# Substitutions in an antibody Fv modelled against a RelE/StbE family toxin

The target was a type II toxin-antitoxin system mRNA interferase toxin of the RelE/StbE family, from Turicimonas.

Target sequence: MLNLEITNSFKKDLKTCRRRNLDIQKLDYVFQKLLQEEDVSLFKDHALIGNWINHRELHIQSDWLLIYIKTSESIIAVRTGSHADLFETQHH

Starting Fv, with heavy chain (HC) and light chain (LC) each numbered sequentially: VH: QVQLVQSGAEVKKPGSSVKVSCKASGYTFREFLISWVRQAPGQGLEYLGIIGPRGGLTYYNEKFKGRVTITADKSTSTAYMELSSLRSEDTAVYYCARTEVIVLGDEEVPDVWGQGTMVTVSS VL: DVVMTQSPLSLPVTLGQPASISCRSSQSVEKPILDVEFYWFQQRPGQSPRRLIYKISNRDSGVPDRFSGSGSGTDFTLKISRVEAEDVGVYYCMQRFAWQYTFGQGTKLEIK

Computed backbone of the complex, before any changes:
Amino acid sequence: MLNLEITNSFKKDLKTCRRRNLDIQKLDYVFQKLLQEEDVSLFKDHALIGNWINHRELHIQSDWLLIYIKTSESIIAVRTGSHADLFETQHH
Amino acid sequence: QVQLVQSGAEVKKPGSSVKVSCKASGYTFREFLISWVRQAPGQGLEYLGIIGPRGGLTYYNEKFKGRVTITADKSTSTAYMELSSLRSEDTAVYYCARTEVIVLGDEEVPDVWGQGTMVTVSS
Amino acid sequence: DVVMTQSPLSLPVTLGQPASISCRSSQSVEKPILDVEFYWFQQRPGQSPRRLIYKISNRDSGVPDRFSGSGSGTDFTLKISRVEAEDVGVYYCMQRFAWQYTFGQGTKLEIK
Repeated sequence: MLNLEITNSFKKDLKTCRRRNLDIQKLDYVFQKLLQEEDVSLFKDHALIGNWINHRELHIQSDWLLIYIKTSESIIAVRTGSHADLFETQHH
Repeated sequence: QVQLVQSGAEVKKPGSSVKVSCKASGYTFREFLISWVRQAPGQGLEYLGIIGPRGGLTYYNEKFKGRVTITADKSTSTAYMELSSLRSEDTAVYYCARTEVIVLGDEEVPDVWGQGTMVTVSS
Repeated sequence: DVVMTQSPLSLPVTLGQPASISCRSSQSVEKPILDVEFYWFQQRPGQSPRRLIYKISNRDSGVPDRFSGSGSGTDFTLKISRVEAEDVGVYYCMQRFAWQYTFGQGTKLEIK
């Protein structure tokens, strides 16, 4: 069973998800699967490339993503939110 | 004022099923997890499983997977635990408890337990 | 699977003296960014369990300051600086991994 680590950026993203009334219990359930190393392919889990090398992405639901790192000992929660929040908000 | 009130004691025969209720009051039921724990006479605490009432998602201790079913009814603010194919070893007090999600664990959430439901399995 | 091992299992203590309960996890719980999901519970005779300590060392609301928790890695400790008669009961450590919970076997504290 893997450990869970949460970044400060993830904590900020989580506050936004709560304000949008997203189901945090579902996010927590996805962590249960990741920590147990259960199959997450139903969440469209895949590796990221480029600037996100060594990161993975999955879809908690439509337009709700989780970006994480899997190590031999841990799941590191890096970012969560909409595609726009995670990839498009960097215009400046 | 936050409470979890469980259904009354039950006496069951081996091979039957039991369904224990856990009614919540004093808080928004759908916003917290409900876990289930049991304690055989003179023994320690044993985890059964958990439910997220908002979406109905569940997780069960592997020891009980296939025999335990946990459900939630948001309209009555009530969680249920059903244990099937009862054996004498299932004689225990069954507790429900309110639990926070792990990703919000930086916030203190008051601990709340039901009063327990004695289930006796005997022939 | 994670195994939580408590020591001692039976703890007779003279009233007013300190008490110490150890818990060892079979899996390290070090988290460089977050506190560990490690808990202590008290169960007084005839009552439901009550959370005493959350996240290793934080006392729950209403828990007397004579109770303290500490530890890291695989080794954790609950201390009672001066045992009172109301402290009689069974103490459980618990480790949480997401929706998976694992309790220690319990430590029965008695006044001798």

Every structure and outcome below was predicted by a structural model, and none was verified by measurement.

## 1. HC V101->M

HC V101, in CDR-H3, rested against the target's helical residues Q25 and D28. With methionine there, the design ranked far better than the start and became the reference for comparison.

Methionine kept those contacts and also reached target I24, so its longer, flexible nonpolar chain probably covered surface that valine could not. Elsewhere, HC Y59 met target Q36, LC F97 and A98 met target L35, and HC L104 left target L14.

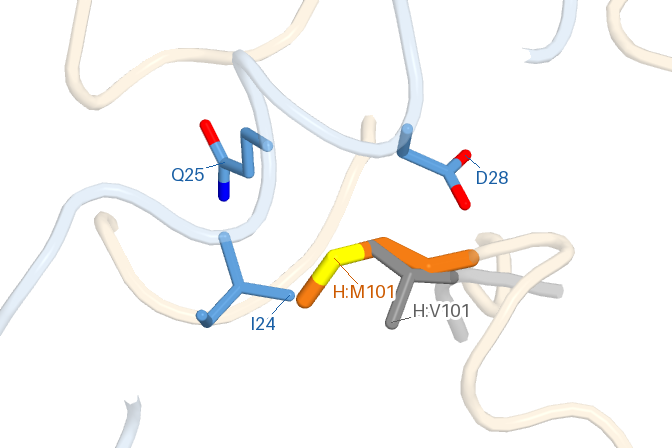
HC V101->M, with the old side chain in gray, the new one in orange, and target I24, Q25 and D28 in blue. Dashes in these pictures mark polar contacts in a single prediction; the text follows the consensus of the predictions, so the two can differ.

## 2. HC E31->D + HC M101->P

HC E31, in CDR-H1, only grazed target Q25, whereas HC M101 lay across target I24, Q25 and D28. The pair was disfavored by the calculation and was dropped.

Aspartate still only brushed Q25. Proline retained just the D28 contact, and LC A98 lost target L35. Reduced packing at HC 101 seemed the likelier cause, although this design alone could not separate the substitutions.

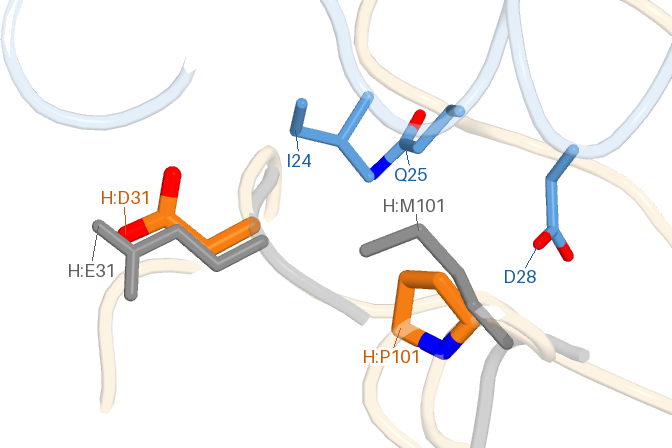
HC E31->D + HC M101->P, shown with target I24, Q25 and D28.

## 3. LC D35->A

LC D35, in CDR-L1, had no consistent contact with the target. The alanine design was a better predicted binder and became the reference.

Alanine settled against target N3 and L35, and neighboring LC V36 reached target M1. Burying an unpaired carboxylate is costly, so a small neutral residue may have let the loop approach this partly nonpolar surface.

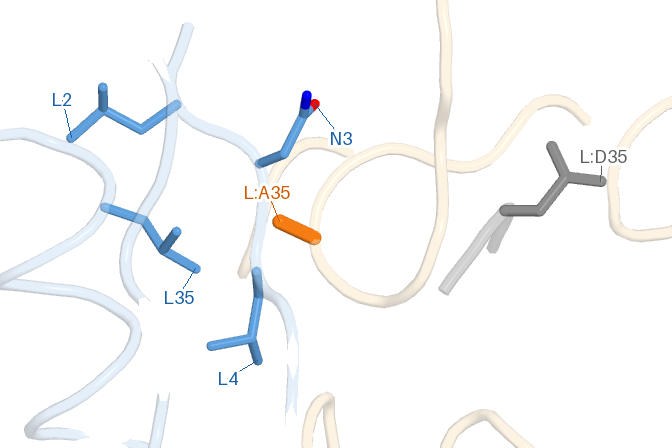
LC D35->A near target L2, N3, L4 and L35, with the old binder laid onto the new pose.

## 4. LC W99->Y

LC W99, in CDR-L3, lay against target D28, Y29 and Q32, hydrogen bonding to D28 and, through its backbone, to Q32. Tyrosine was far inferior by the score, so tryptophan stayed.

The model could not place this variant reliably, leaving its contacts unknown. Although both residues are aromatic, tyrosine's smaller ring and differently positioned donor may have been unable to combine the packing and hydrogen bonding of the indole.

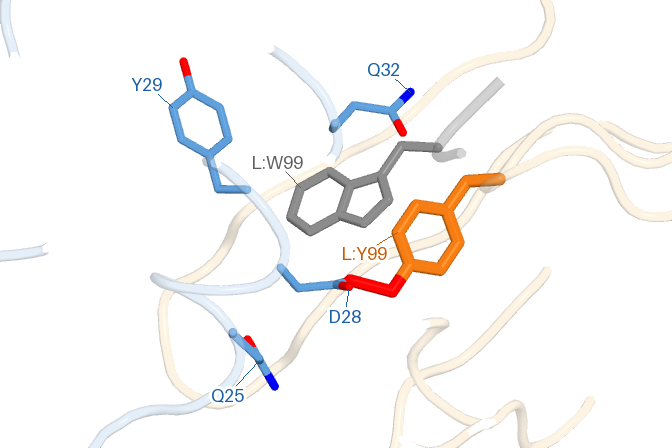
LC W99->Y, shown with target Q25, D28, Y29 and Q32.

## 5. HC M101->D

Aspartate replaced the CDR-H3 methionine that spanned target I24, Q25 and D28. This design ranked far worse, and the reference stood.

No trustworthy binding arrangement emerged. Plausibly, the short, charged side chain gave up nonpolar contact with I24 while bringing a negative charge close to the acidic D28.

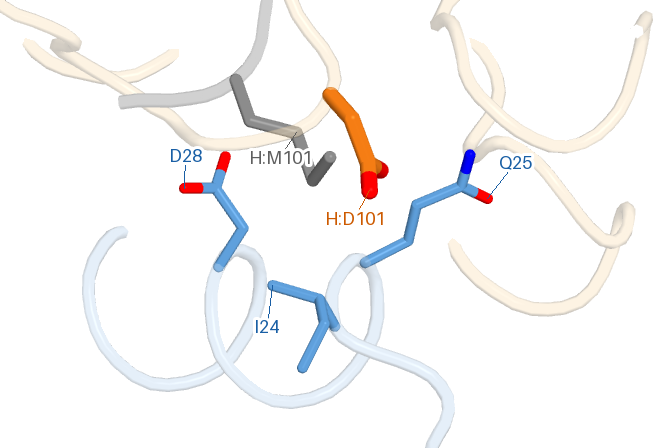
HC M101->D beside target I24, Q25 and D28, with the variant laid onto the earlier design's pose.

## 6. HC M101->P

The same methionine, touching target I24, Q25 and D28, was changed to proline with no accompanying substitution. The change was predicted to be harmful and was not kept.

Again only the D28 contact survived, while LC V36 lost target M1 and LC A98 lost target L35. Proline probably lacked the necessary reach and may also have constrained the loop. That fitted the suspicion raised by design 2.

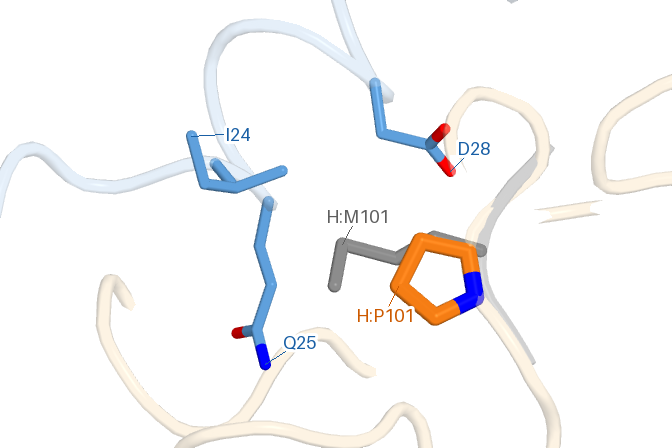
HC M101->P, shown with target I24, Q25 and D28.

## 7. LC S28->R

LC S28, in CDR-L1, made only glancing contact with target M1. Arginine was predicted to be harmless, ranking about level with the reference, which kept its serine.

The arginine found no lasting partner on the target. It probably faced solvent, where extra length and charge would matter little.

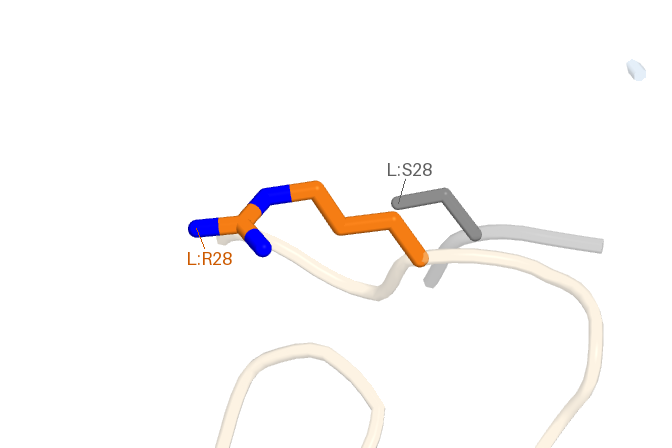
LC S28->R, with no target residue near enough to be drawn.

## 8. LC F97->T

LC F97, in CDR-L3, sat against target M1 and the helical residues L35 and Q36. The threonine design was a poorer predicted binder and was set aside.

Threonine kept M1 and hydrogen bonded to target Q32, but lost L35 and Q36. HC Y59 gained hydrogen bonds to target Q32 and E38, while other contacts disappeared, including HC I102 with target Q32 and LC A35 with target L35. The new polar interactions apparently did not repay the lost packing, perhaps because exposed groups already bond well to water.

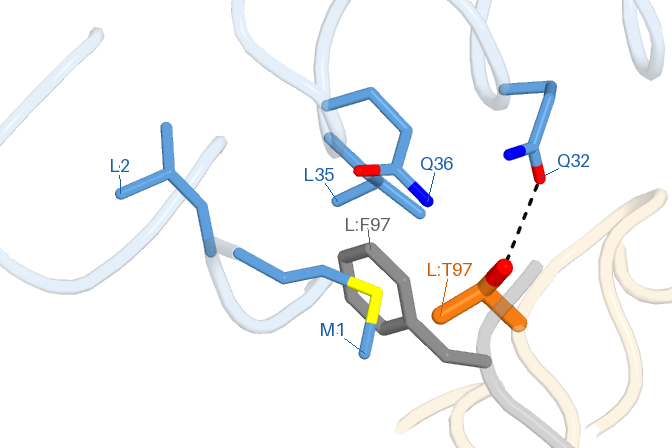
LC F97->T among target M1, L2, Q32, L35 and Q36.

## 9. LC E30->N + LC I33->S

Both positions lay in CDR-L1, where LC E30 had no persistent target contact and LC I33 merely brushed target L4. The combination was superior by the score and was carried forward as the reference.

Asparagine remained unengaged, but serine met target N3 and hydrogen bonded to the backbone of L4. HC R54 lost its bond to the target L22 backbone, and HC V103 left target L14. A small polar residue may have suited the target's strand better than a bulky one, though neither substitution was tested alone.

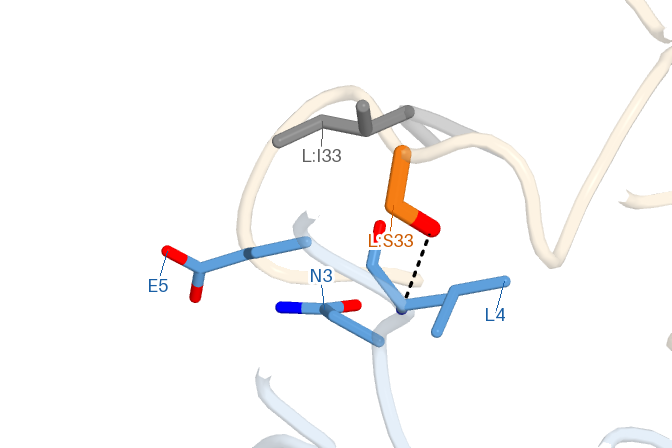
LC I33->S beside target N3, L4 and E5.

## 10. HC I102->V

HC I102, in CDR-H3, nestled against target D28, Q32 and L35, and its backbone hydrogen bonded to D28. Valine ranked worse, so isoleucine was retained.

The backbone bond persisted, but the packing vanished. Valine is only one carbon smaller, which suggested that this position depended on a close fit to the helix.

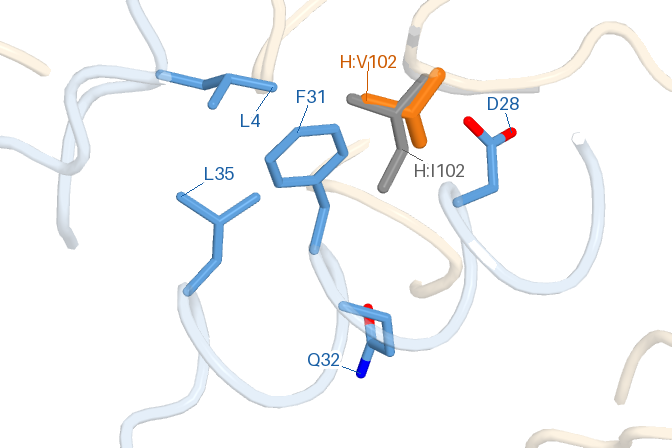
HC I102->V among target L4, D28, F31, Q32 and L35.

## 11. HC L33->T

HC L33, in CDR-H1, leaned on target Q25. The calculation disfavored threonine, leaving the reference unchanged.

The shorter, more polar side chain scarcely reached Q25. HC L104 gained contact with target I24, but that apparently did not make up for leucine's cover of the glutamine.

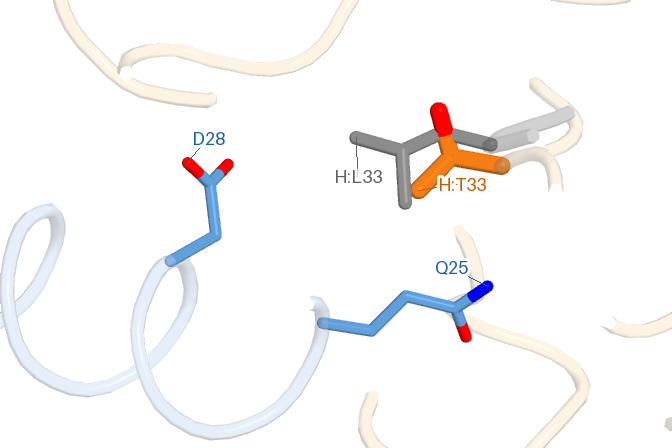
HC L33->T, shown with target Q25 and D28.

## 12. LC V36->F

LC V36, in CDR-L1, touched target M1. Phenylalanine ranked about the same and was not adopted.

The ring contacted that same methionine and found no further partner, so its added bulk seemed to be tolerated without being used.

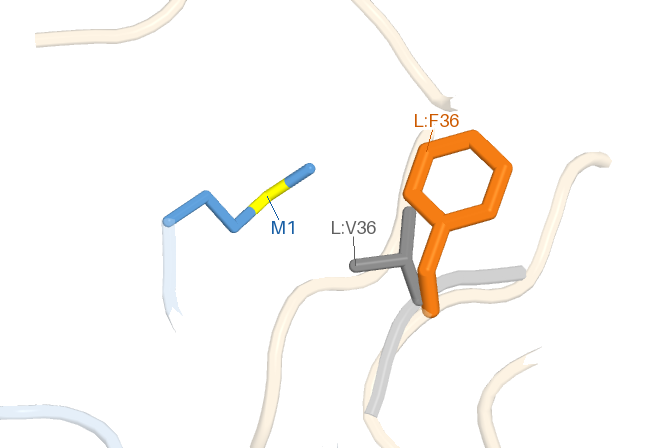
LC V36->F next to target M1.

## 13. LC V36->I

Isoleucine was next tried in place of LC V36, against target M1. The design was roughly equivalent by the score, and valine stayed.

Isoleucine kept M1 and reached target N3, but LC A35 lost its own contact with N3. The gain and loss may simply have cancelled.

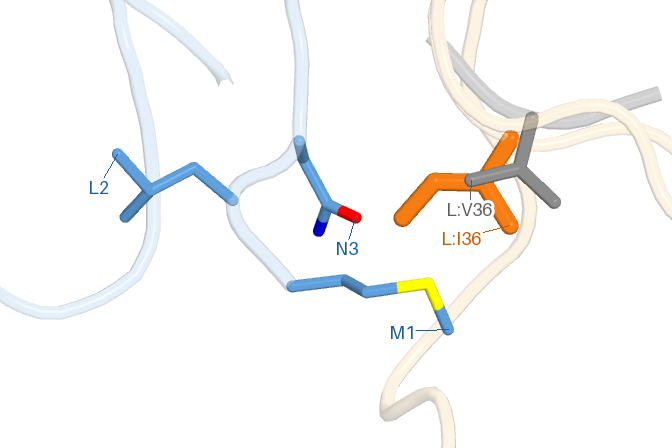
LC V36->I beside target M1, L2 and N3.

## 14. HC M101->P + LC A98->L

HC M101 covered target I24, Q25 and D28, while LC A98, in CDR-L3, sat against target Q32 and L35. Together the substitutions gave a far poorer predicted binder, and neither was kept.

Proline only skimmed methionine's former partners, whereas leucine retained alanine's. HC Y59 lost its packing and hydrogen bond with target Q36, and HC I102 lost target Q32. The drop exceeded that for proline alone, hinting at crowding by leucine, but the reference had since changed and leucine was never tested separately.

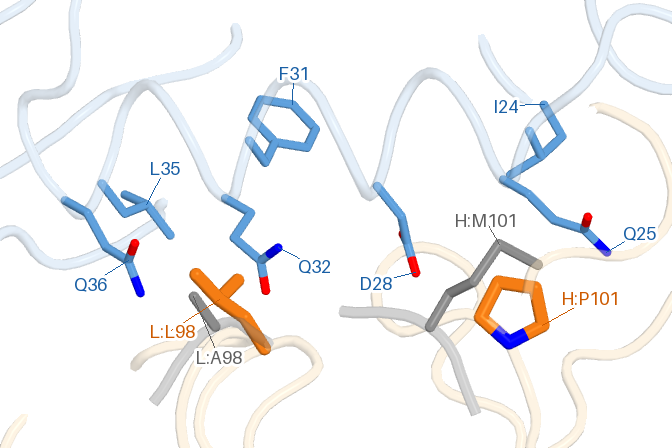
HC M101->P + LC A98->L, shown with target I24, Q25, D28, F31, Q32, L35 and Q36.

## 15. LC F97->V

Valine replaced the CDR-L3 phenylalanine that bridged target M1, L35 and Q36. The substitution was predicted to be harmful, and phenylalanine remained.

Valine held only M1. HC Y59 lost target Q36 and LC A35 lost target N3, although HC R54 regained its bond to the target L22 backbone. Since nonpolar valine and polar threonine both fell short, the ring's size and reach probably mattered here.

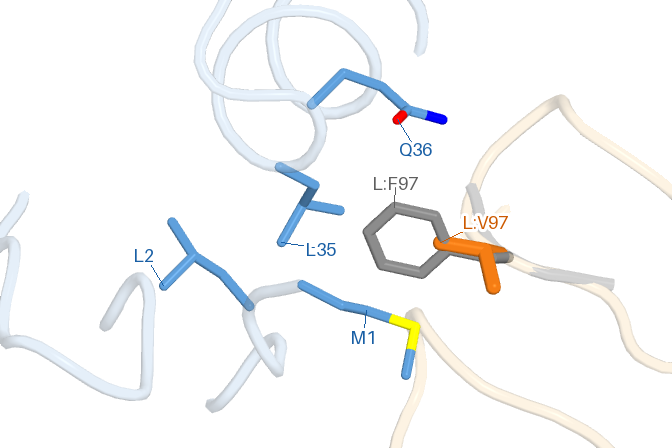
LC F97->V among target M1, L2, L35 and Q36.

## The best design and what the target wants

Design 9 was the best overall. It carried HC V101->M + LC E30->N + LC I33->S + LC D35->A, ranked far better than the start, and had a confidently predicted interface.

Final sequence: VH: QVQLVQSGAEVKKPGSSVKVSCKASGYTFREFLISWVRQAPGQGLEYLGIIGPRGGLTYYNEKFKGRVTITADKSTSTAYMELSSLRSEDTAVYYCARTEMIVLGDEEVPDVWGQGTMVTVSS VL: DVVMTQSPLSLPVTLGQPASISCRSSQSVNKPSLAVEFYWFQQRPGQSPRRLIYKISNRDSGVPDRFSGSGSGTDFTLKISRVEAEDVGVYYCMQRFAWQYTFGQGTKLEIK

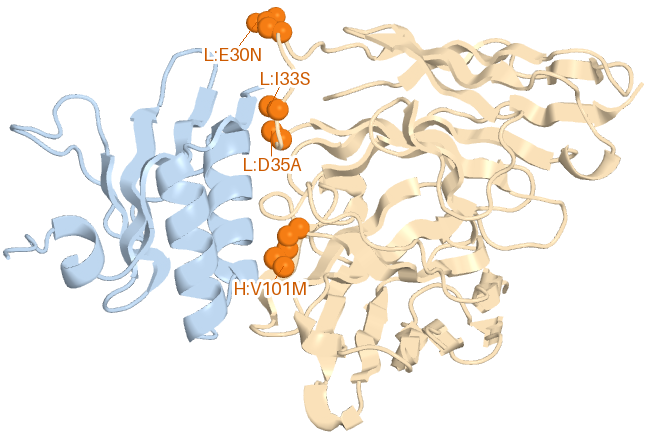
The whole final complex, with the target in pale blue, the binder in pale orange, and side chains that differ from the start as orange spheres.

The predictions favored close packing along the target's helical surface from I24 to Q36. That meant a long, flexible nonpolar residue at HC 101, the full reach of isoleucine at HC 102 and leucine at HC 33, a large ring at LC 97, and tryptophan at LC 99. Target D28 was a polar focus, hydrogen bonded by LC W99 and the backbones of HC I102 and V103. HC R54 bonding to target N21 and Q25, and HC E107 pairing with target R18, also featured, but those binder positions were not varied.

Beside the target's strand at N3 and L4, the predictions favored small residues: alanine at LC 35 and, as part of a paired change, serine at LC 33. Extra bulk at LC 28 or LC 36 made little difference. The calculations argued against proline or aspartate at HC 101, tyrosine at LC 99, and shortening the side chains that lay against the helix, even when new hydrogen bonds appeared in exchange.